The target is the conjugal transfer protein TraD: MKRRERTRHLIELGGLVIKAKLDDLTGDDRTVLYGSFLTLAAKLKGGEGAANIEVWRRTGKLAFEAEAEENTARTGDAHRTYERRGR

The starting minibinder is: SAFEKLVEKLIREMKLFMLVAEGADPEDILDAIEIFREDAIKAGEATEEEGDEIVKILKREFLGQ

Here is the predicted structure of the unmutated complex.
Amino acid sequence: MKRRERTRHLIELGGLVIKAKLDDLTGDDRTVLYGSFLTLAAKLKGGEGAANIEVWRRTGKLAFEAEAEENTARTGDAHRTYERRGR
Amino acid sequence: SAFEKLVEKLIREMKLFMLVAEGADPEDILDAIEIFREDAIKAGEATEEEGDEIVKILKREFLGQ
Repeated sequence: MKRRERTRHLIELGGLVIKAKLDDLTGDDRTVLYGSFLTLAAKLKGGEGAANIEVWRRTGKLAFEAEAEENTARTGDAHRTYERRGR
Repeated sequence: SAFEKLVEKLIREMKLFMLVAEGADPEDILDAIEIFREDAIKAGEATEEEGDEIVKILKREFLGQ
């Protein structure tokens, strides 16, 4: 992966924390955030890992679509952002 | 102001990028700053002139420039 493509990828991953409001919900506590990720990882290692991934994929897709629809209704021109690139 | 809120958001996003990147060097930080400028302009959140100011602010905050 090229250096600049890696940088964009990492920016997008960090941005999902903000989009999910996990920085707010955890009180900006990195220990709580890390613990939440470890809990998610444990769920994925269990026997229902693939089912969890599919549910999460669908939830995320709906959230991205809802955000895009709201932007279109409010501004018209700003509805396409980098956050819509299939994440 | 709307601009000040945008800058505060971008500072938070930069801190998260640096955490995720673990050991980002100055070139990585410069690349991130430019990406933030480009995205804000494309989204209509900043003018070209505001984008130049964003770059100056972020360079000062994260590169000591």

All structures and binding effects here are computed rather than measured, and may be mistaken.

Q: Binder Leu16, in helix 1, rests against target Gly14, Val17 and Ile18, while binder Glu22, in a loop, has no steady partner. What is the predicted outcome of L16A with E22D?

A: A large improvement, making this the incumbent, or best design so far. Ala16 still touches target Gly14 and Ile18, and Asp22 forms a salt bridge with target Arg30. Binder Arg12 and Glu13 now reach target Ile18, and Arg12 pairs with target Asp24. The small alanine may let the helix settle closer, though either swap could be responsible.

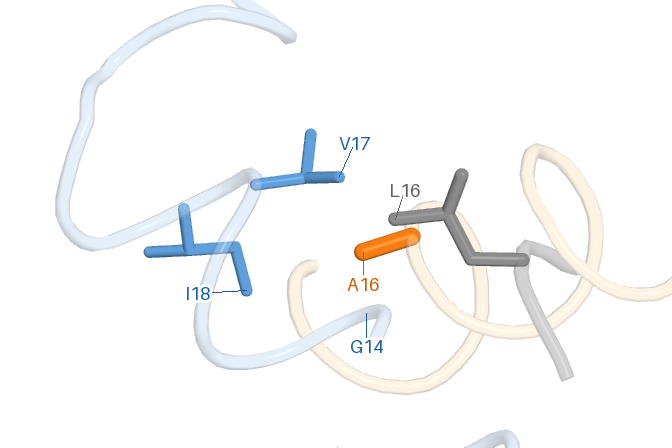
L16A beside target Gly14, Val17 and Ile18, with the old side chain gray, the new one orange and target residues blue. Throughout, dashed lines are the polar contacts of just the one model drawn; the text goes by what most predictions agree on, which may be fewer bonds.

Q: Binder Ala16 touches target Gly14 and Ile18, Val20 meets target Leu10 and Gly14, Glu27 grazes target Arg3, and Arg37 has no partner. Are A16Y, V20I, E27D and R37K together expected to weaken binding?

A: Yes, so the incumbent stays. Tyr16 gains a hydrogen bond to target Asp28, but binder Arg12 loses target Ile18 and Asp24, and binder Leu19 loses its backbone hydrogen bond to target Arg30. The bulky ring may prop the helix away.

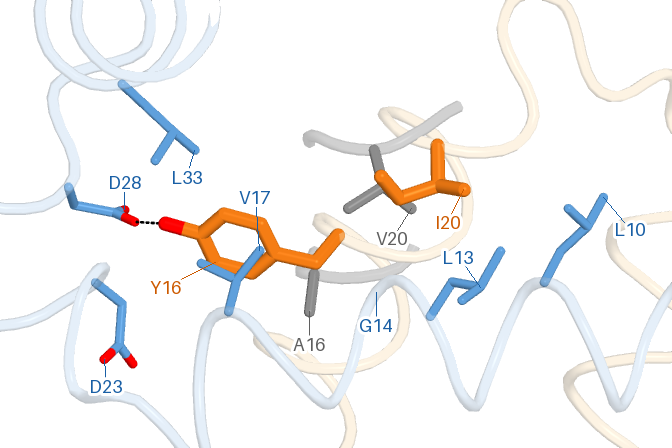
A16Y and V20I near target Leu10, Leu13, Gly14, Val17 and Asp28.

Q: Binder Arg12 pairs with target Asp23 and Asp24 and, like Glu13, touches target Ile18. Binder Asp22 pairs with target Arg30, and Glu27 grazes target Arg3. How do R12H, E13I, D22R and E27P alter the modelled interaction?

A: It is greatly diminished. His12 offers a hydrogen bond to target Asp23 in place of the salt bridges, and Arg22 hardly meets the like-charged target Arg30. Lost charge pairing is a plausible cause.

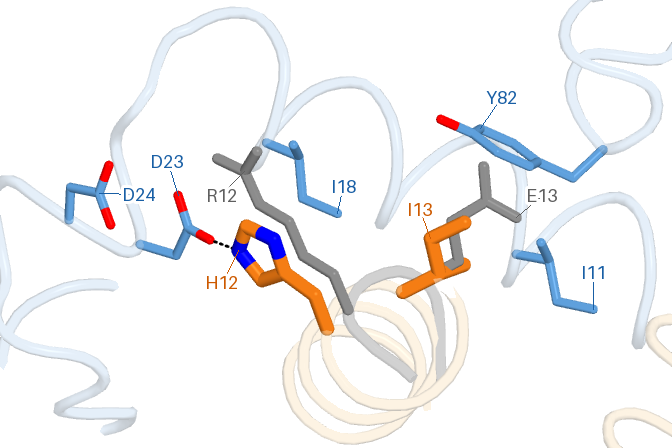
R12H and E13I near target Ile18, Asp23 and Asp24.

Q: Binder Glu13 touches target Ile18, Leu19 lies against target Asp23, Asp28 and Arg30, and Ile35, in helix 2, spans target Arg4, Thr7, Arg8 and Ile11. What do you predict for target engagement after E13Q, L19M and I35W?

A: Probably no change, and the incumbent stays. Gln13 keeps its contact, Met19 adds target Leu33, and binder Val20 reaches target Leu13. Trp35 retains only target Arg8 and Ile11, while binder Glu38 and Asp39 lose their salt bridges. Gains and losses may cancel.

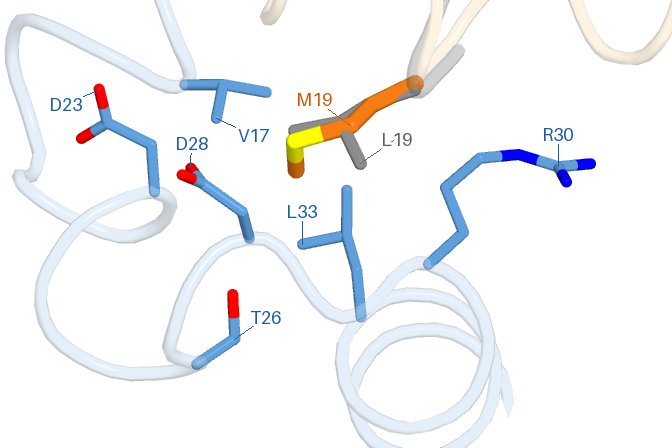
L19M near target Asp23, Asp28, Arg30 and Leu33.

Q: Binder Val20 meets target Leu10 and Gly14, and Asp31 touches target Thr7. What is the computed binding outcome of V20Y with D31N?

A: A large reduction. Tyr20 adds target Leu13 and Val17, and Asn31 keeps target Thr7, so the contacts do not explain it. The ring may be too bulky, or the lost charge may matter.

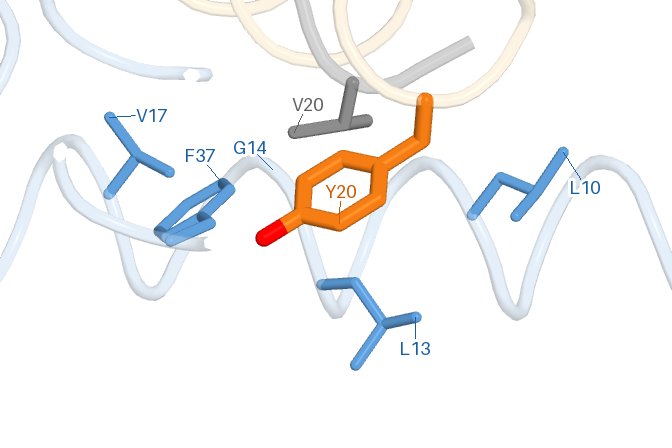
V20Y among target Leu10, Leu13, Gly14 and Val17.

Q: Binder Met18 only brushes target Arg30, and Glu49, in helix 3, has no steady partner. Is the M18I, E49A variant predicted to bind more poorly than the incumbent?

A: Yes. Neither new residue makes lasting contact with the target. An effect on the binder's own fold is possible, since isoleucine suits helices less well than methionine.

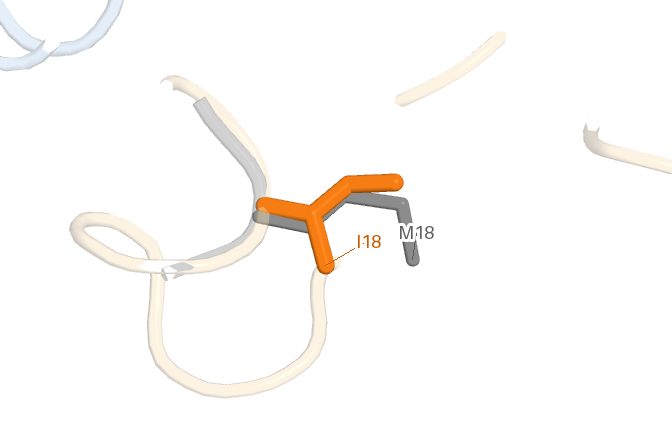
M18I, with no target residue close enough to draw.

Q: Binder Met18 brushes target Arg30, Leu19 meets target Asp23, Asp28 and Arg30, Asp31 touches target Thr7, and Phe36 touches target Ile11. How do M18I, L19I, D31E and F36L alter the predicted interaction?

A: It is diminished. Glu31 adds target Arg3 and Arg4 and hydrogen-bonds to target Thr7, and Leu36 keeps its contact, but Ile19 loses both target aspartates. That loss, or the recurring M18I, may outweigh the gains.

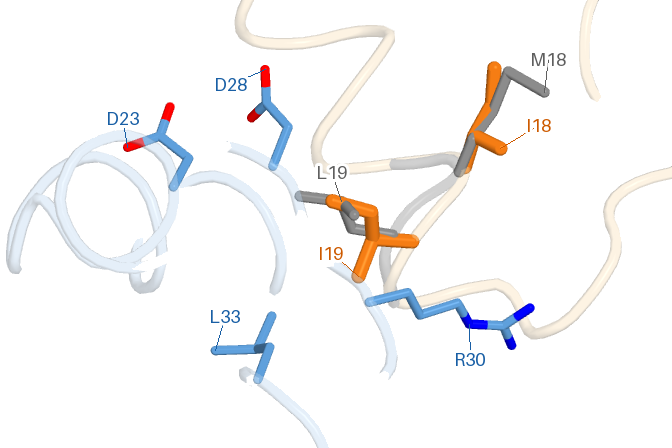
L19I and M18I with target Asp23, Asp28, Arg30 and Leu33.

Q: Binder Phe17 sits against target Thr7, Leu10 and Ile11. Binder Asp22 pairs with target Arg30, and binder Asp25 and Asp28 with target Arg3. What should F17R, D22S, D25Q and D28V do to engagement?

A: Far weaker engagement is predicted, with no reliable placement of the binder. Removing these acids while adding a positive charge probably suits this arginine-rich surface poorly.

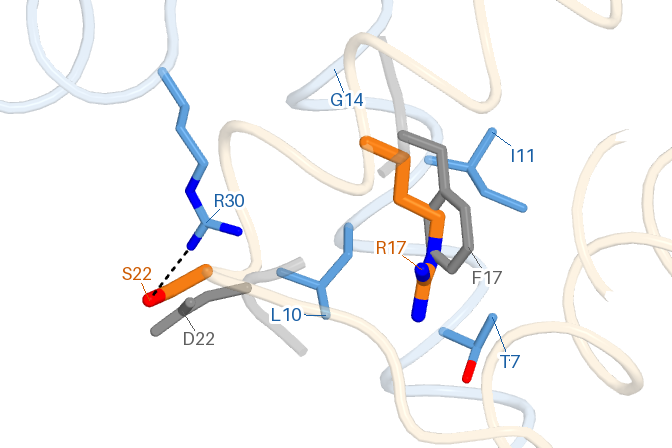
F17R and D22S with target Thr7, Leu10, Ile11 and Arg30.

Q: Binder Arg12 pairs with target Asp23 and Asp24, Phe36 touches target Ile11, and Glu38 and Asp39 pair with target Arg4 and Arg8 respectively. What is the modelled outcome of R12V, F36L, E38N and D39W?

A: A reduction. Val12 touches target Ile18, Trp39 lies on target Arg8 and Ile11, and Leu36 grazes the latter. All those salt bridges vanish, as does that of binder Asp22, and nonpolar contact apparently cannot replace them.

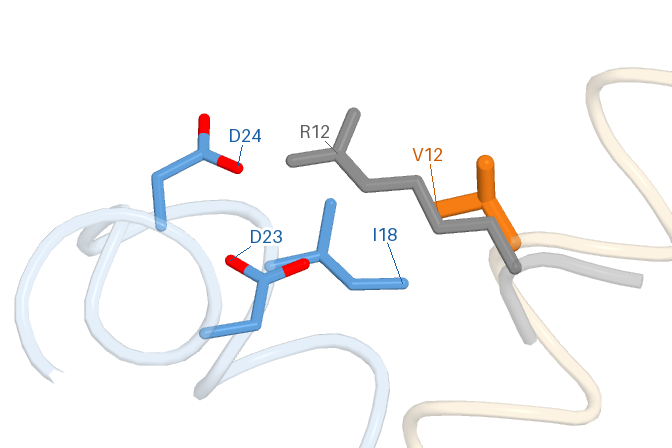
R12V near target Ile18, Asp23 and Asp24.

Q: Binder Arg12 engages target Ile18, Asp23 and Asp24, and Glu38 pairs with target Arg4. Is it true that R12Y with E38Y lowers predicted binding?

A: Yes, sharply, and the binder's position becomes uncertain. Both swaps remove charges that complement the target, which again suggests that salt bridges matter.

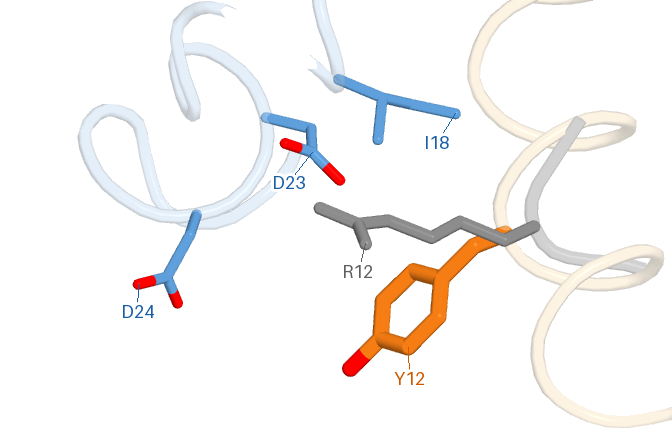
R12Y with target Ile18, Asp23 and Asp24.

Q: Binder Phe17, Val20 and Ala32 together cover target Thr7, Leu10, Ile11 and Gly14, and binder Asp39 pairs with target Arg8. How do F17Y, V20Y, A32L and D39M change the computed interaction?

A: It is greatly diminished, and no trustworthy arrangement emerges. Larger side chains may crowd the target helix, and methionine cannot form a salt bridge.

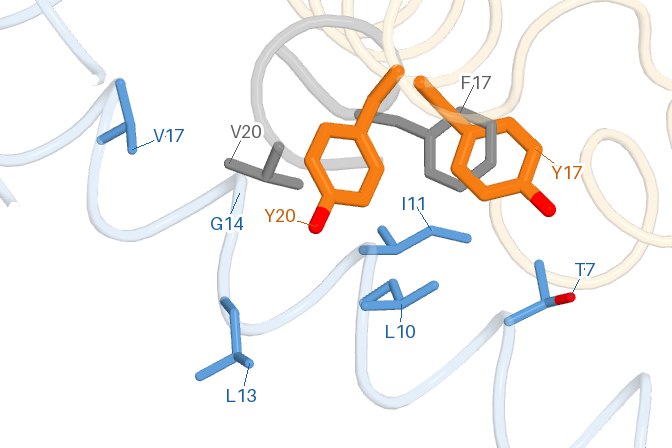
F17Y and V20Y with target Thr7, Leu10, Ile11 and Gly14.

Q: Binder Leu19 lies against target Asp23, Asp28 and Arg30, and binder Asp22 pairs with that arginine. What consequence do you predict for L19D with D22E?

A: Probably weaker engagement. Asp19 touches target Arg30 and Leu33 but sits close to target Asp28, where like charges may repel. Glu22 keeps its charge yet loses the salt bridge, so length may matter too.

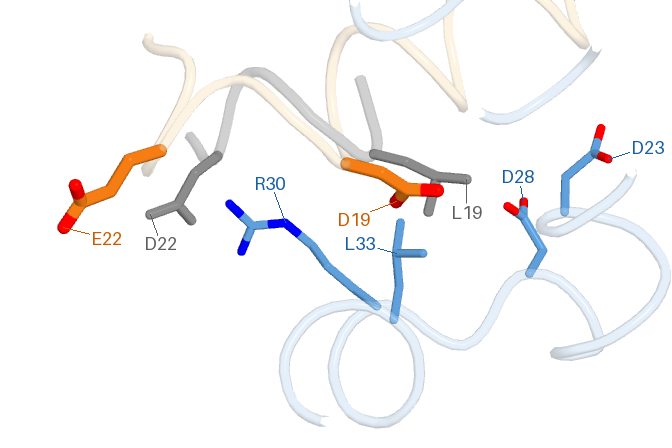
L19D and D22E near target Asp23, Asp28, Arg30 and Leu33.

Q: Binder Lys15 grazes target Asp28, Leu19 meets target Asp23, Asp28 and Arg30, Glu34 brushes target Arg4, and Phe36 touches target Ile11. What is the predicted outcome of K15R, L19Q, E34S and F36L?

A: An improvement, and all four swaps enter the incumbent. Gln19 hydrogen-bonds to target Asp28 and to the backbone of target Asp28 and Arg30. Ser34 hydrogen-bonds to target Arg4, which also gains a salt bridge with binder Asp31, while Arg15 and Leu36 make only glancing contact. A neutral amide may suit this target loop by bonding without repulsion, though its share is not isolated.

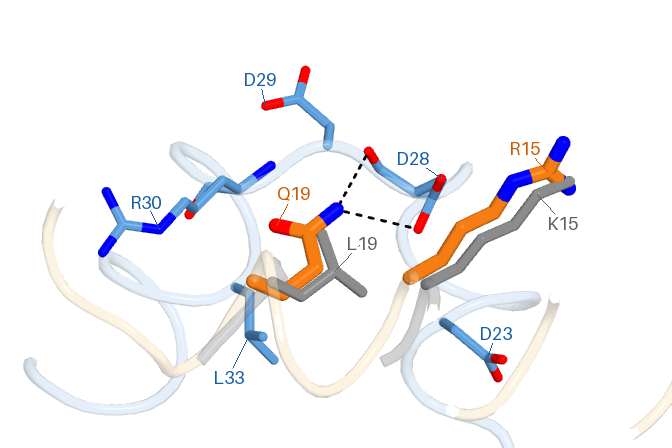
L19Q and K15R near target Asp23, Asp28, Asp29 and Arg30.

Q: Binder Leu6 has no steady partner, and Phe17 rests on target Thr7, Leu10 and Ile11. Is L6E with F17Q expected to bind more poorly than the new incumbent?

A: No, predicted binding is comparable, and the incumbent stays. Gln17 keeps only target Ile11, and binder Gln19, Val20 and Ala32 also lose contacts. The structure does not explain why this costs so little.

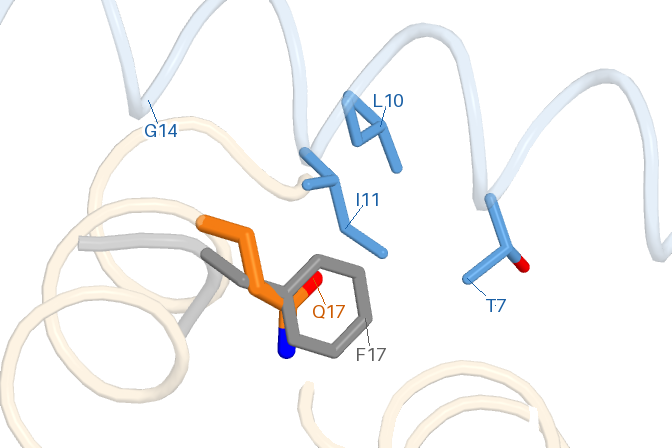
F17Q near target Thr7, Leu10, Ile11 and Gly14.

Q: Binder Leu6 and Ile11 make no lasting target contact, while Val20 meets target Leu10 and Gly14. How do L6E, I11K and V20L alter the modelled interaction?

A: It is enhanced, and all three swaps carry forward. Leu20 shifts onto target Leu13, while Glu6 and Lys11 have no target partners. Leucine may reach this nonpolar patch without tyrosine's bulk, though the other swaps could help indirectly.

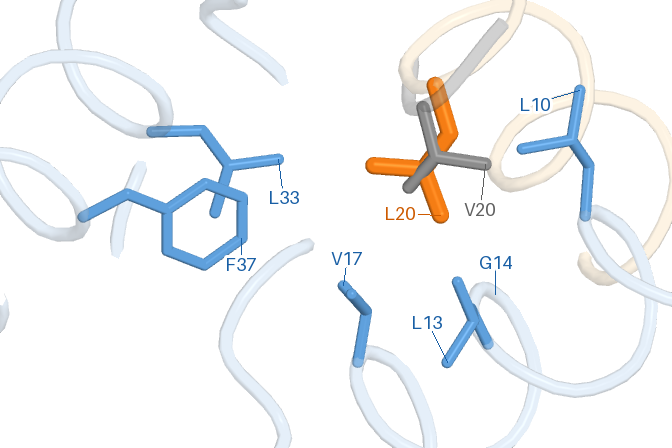
V20L among target Leu10, Leu13, Gly14 and Val17.

Q: Binder Asp28 pairs with target Arg3, and binder Lys42 has no steady partner. What do you predict for engagement after D28N and K42L?

A: Probably no change, so the incumbent stays. Asn28 only skims target Arg3 and Thr7, and binder Gln19, Glu27 and Asp31 lose contacts. This salt bridge seems dispensable, perhaps because binder Asp25 also pairs with target Arg3.

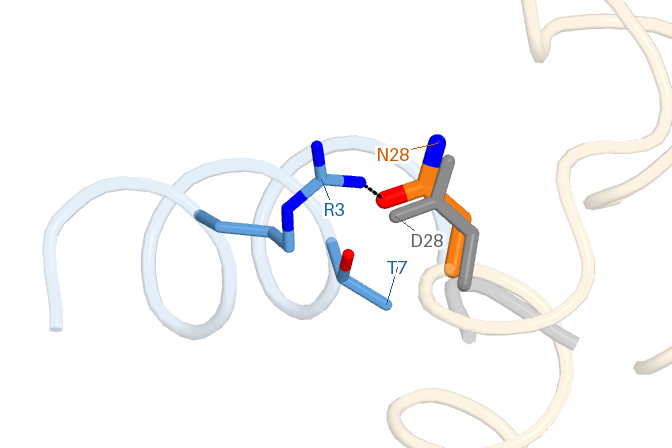
D28N near target Arg3 and Thr7.

The best design, predicted to bind far better than the start, carries L6E, I11K, K15R, L16A, L19Q, V20L, E22D, E34S and F36L: SAFEKEVEKLKREMRAFMQLADGADPEDILDAISILREDAIKAGEATEEEGDEIVKILKREFLGQ

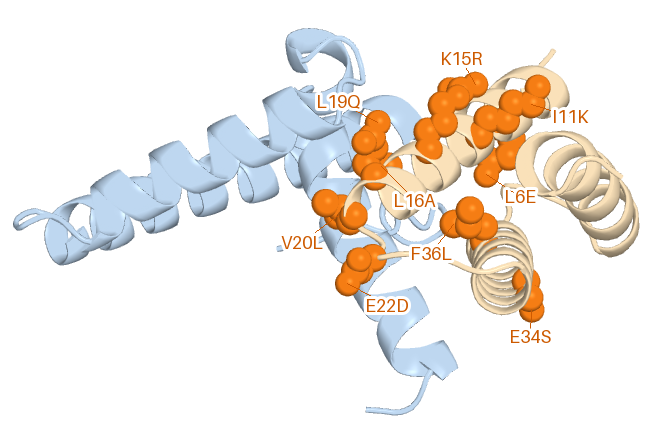
The final complex, with the target pale blue, the binder pale orange and side chains changed from the start as orange spheres.

The predictions favor modestly sized nonpolar side chains along the target helix, flanked by complementary charges, although every swap was tested alongside others. On binder helix 1, they favor Arg12 facing target Asp23 and Asp24, a small Ala16 against target Gly14 and Ile18, a hydrogen-bonding Gln19 at target Asp28 and Arg30, and an aliphatic Leu20 on target Leu13. Binder Phe17, Ile35 and Leu36 cover target Ile11, with glutamine tolerated at 17 and tryptophan at 35.

In the binder's loop and helix 2, they favor acids at 25, 27, 28, 31, 38 and 39 facing target Arg3, Arg4 and Arg8, though the one at 28 appears optional, and Ser34 adds a hydrogen bond. Binder Asp22 also seems worth keeping, although its salt bridge is not among the final contacts. The predictions argue against tyrosine at binder position 16 or 20, an acid at 19, replacing Arg12, and removing several salt bridges at once.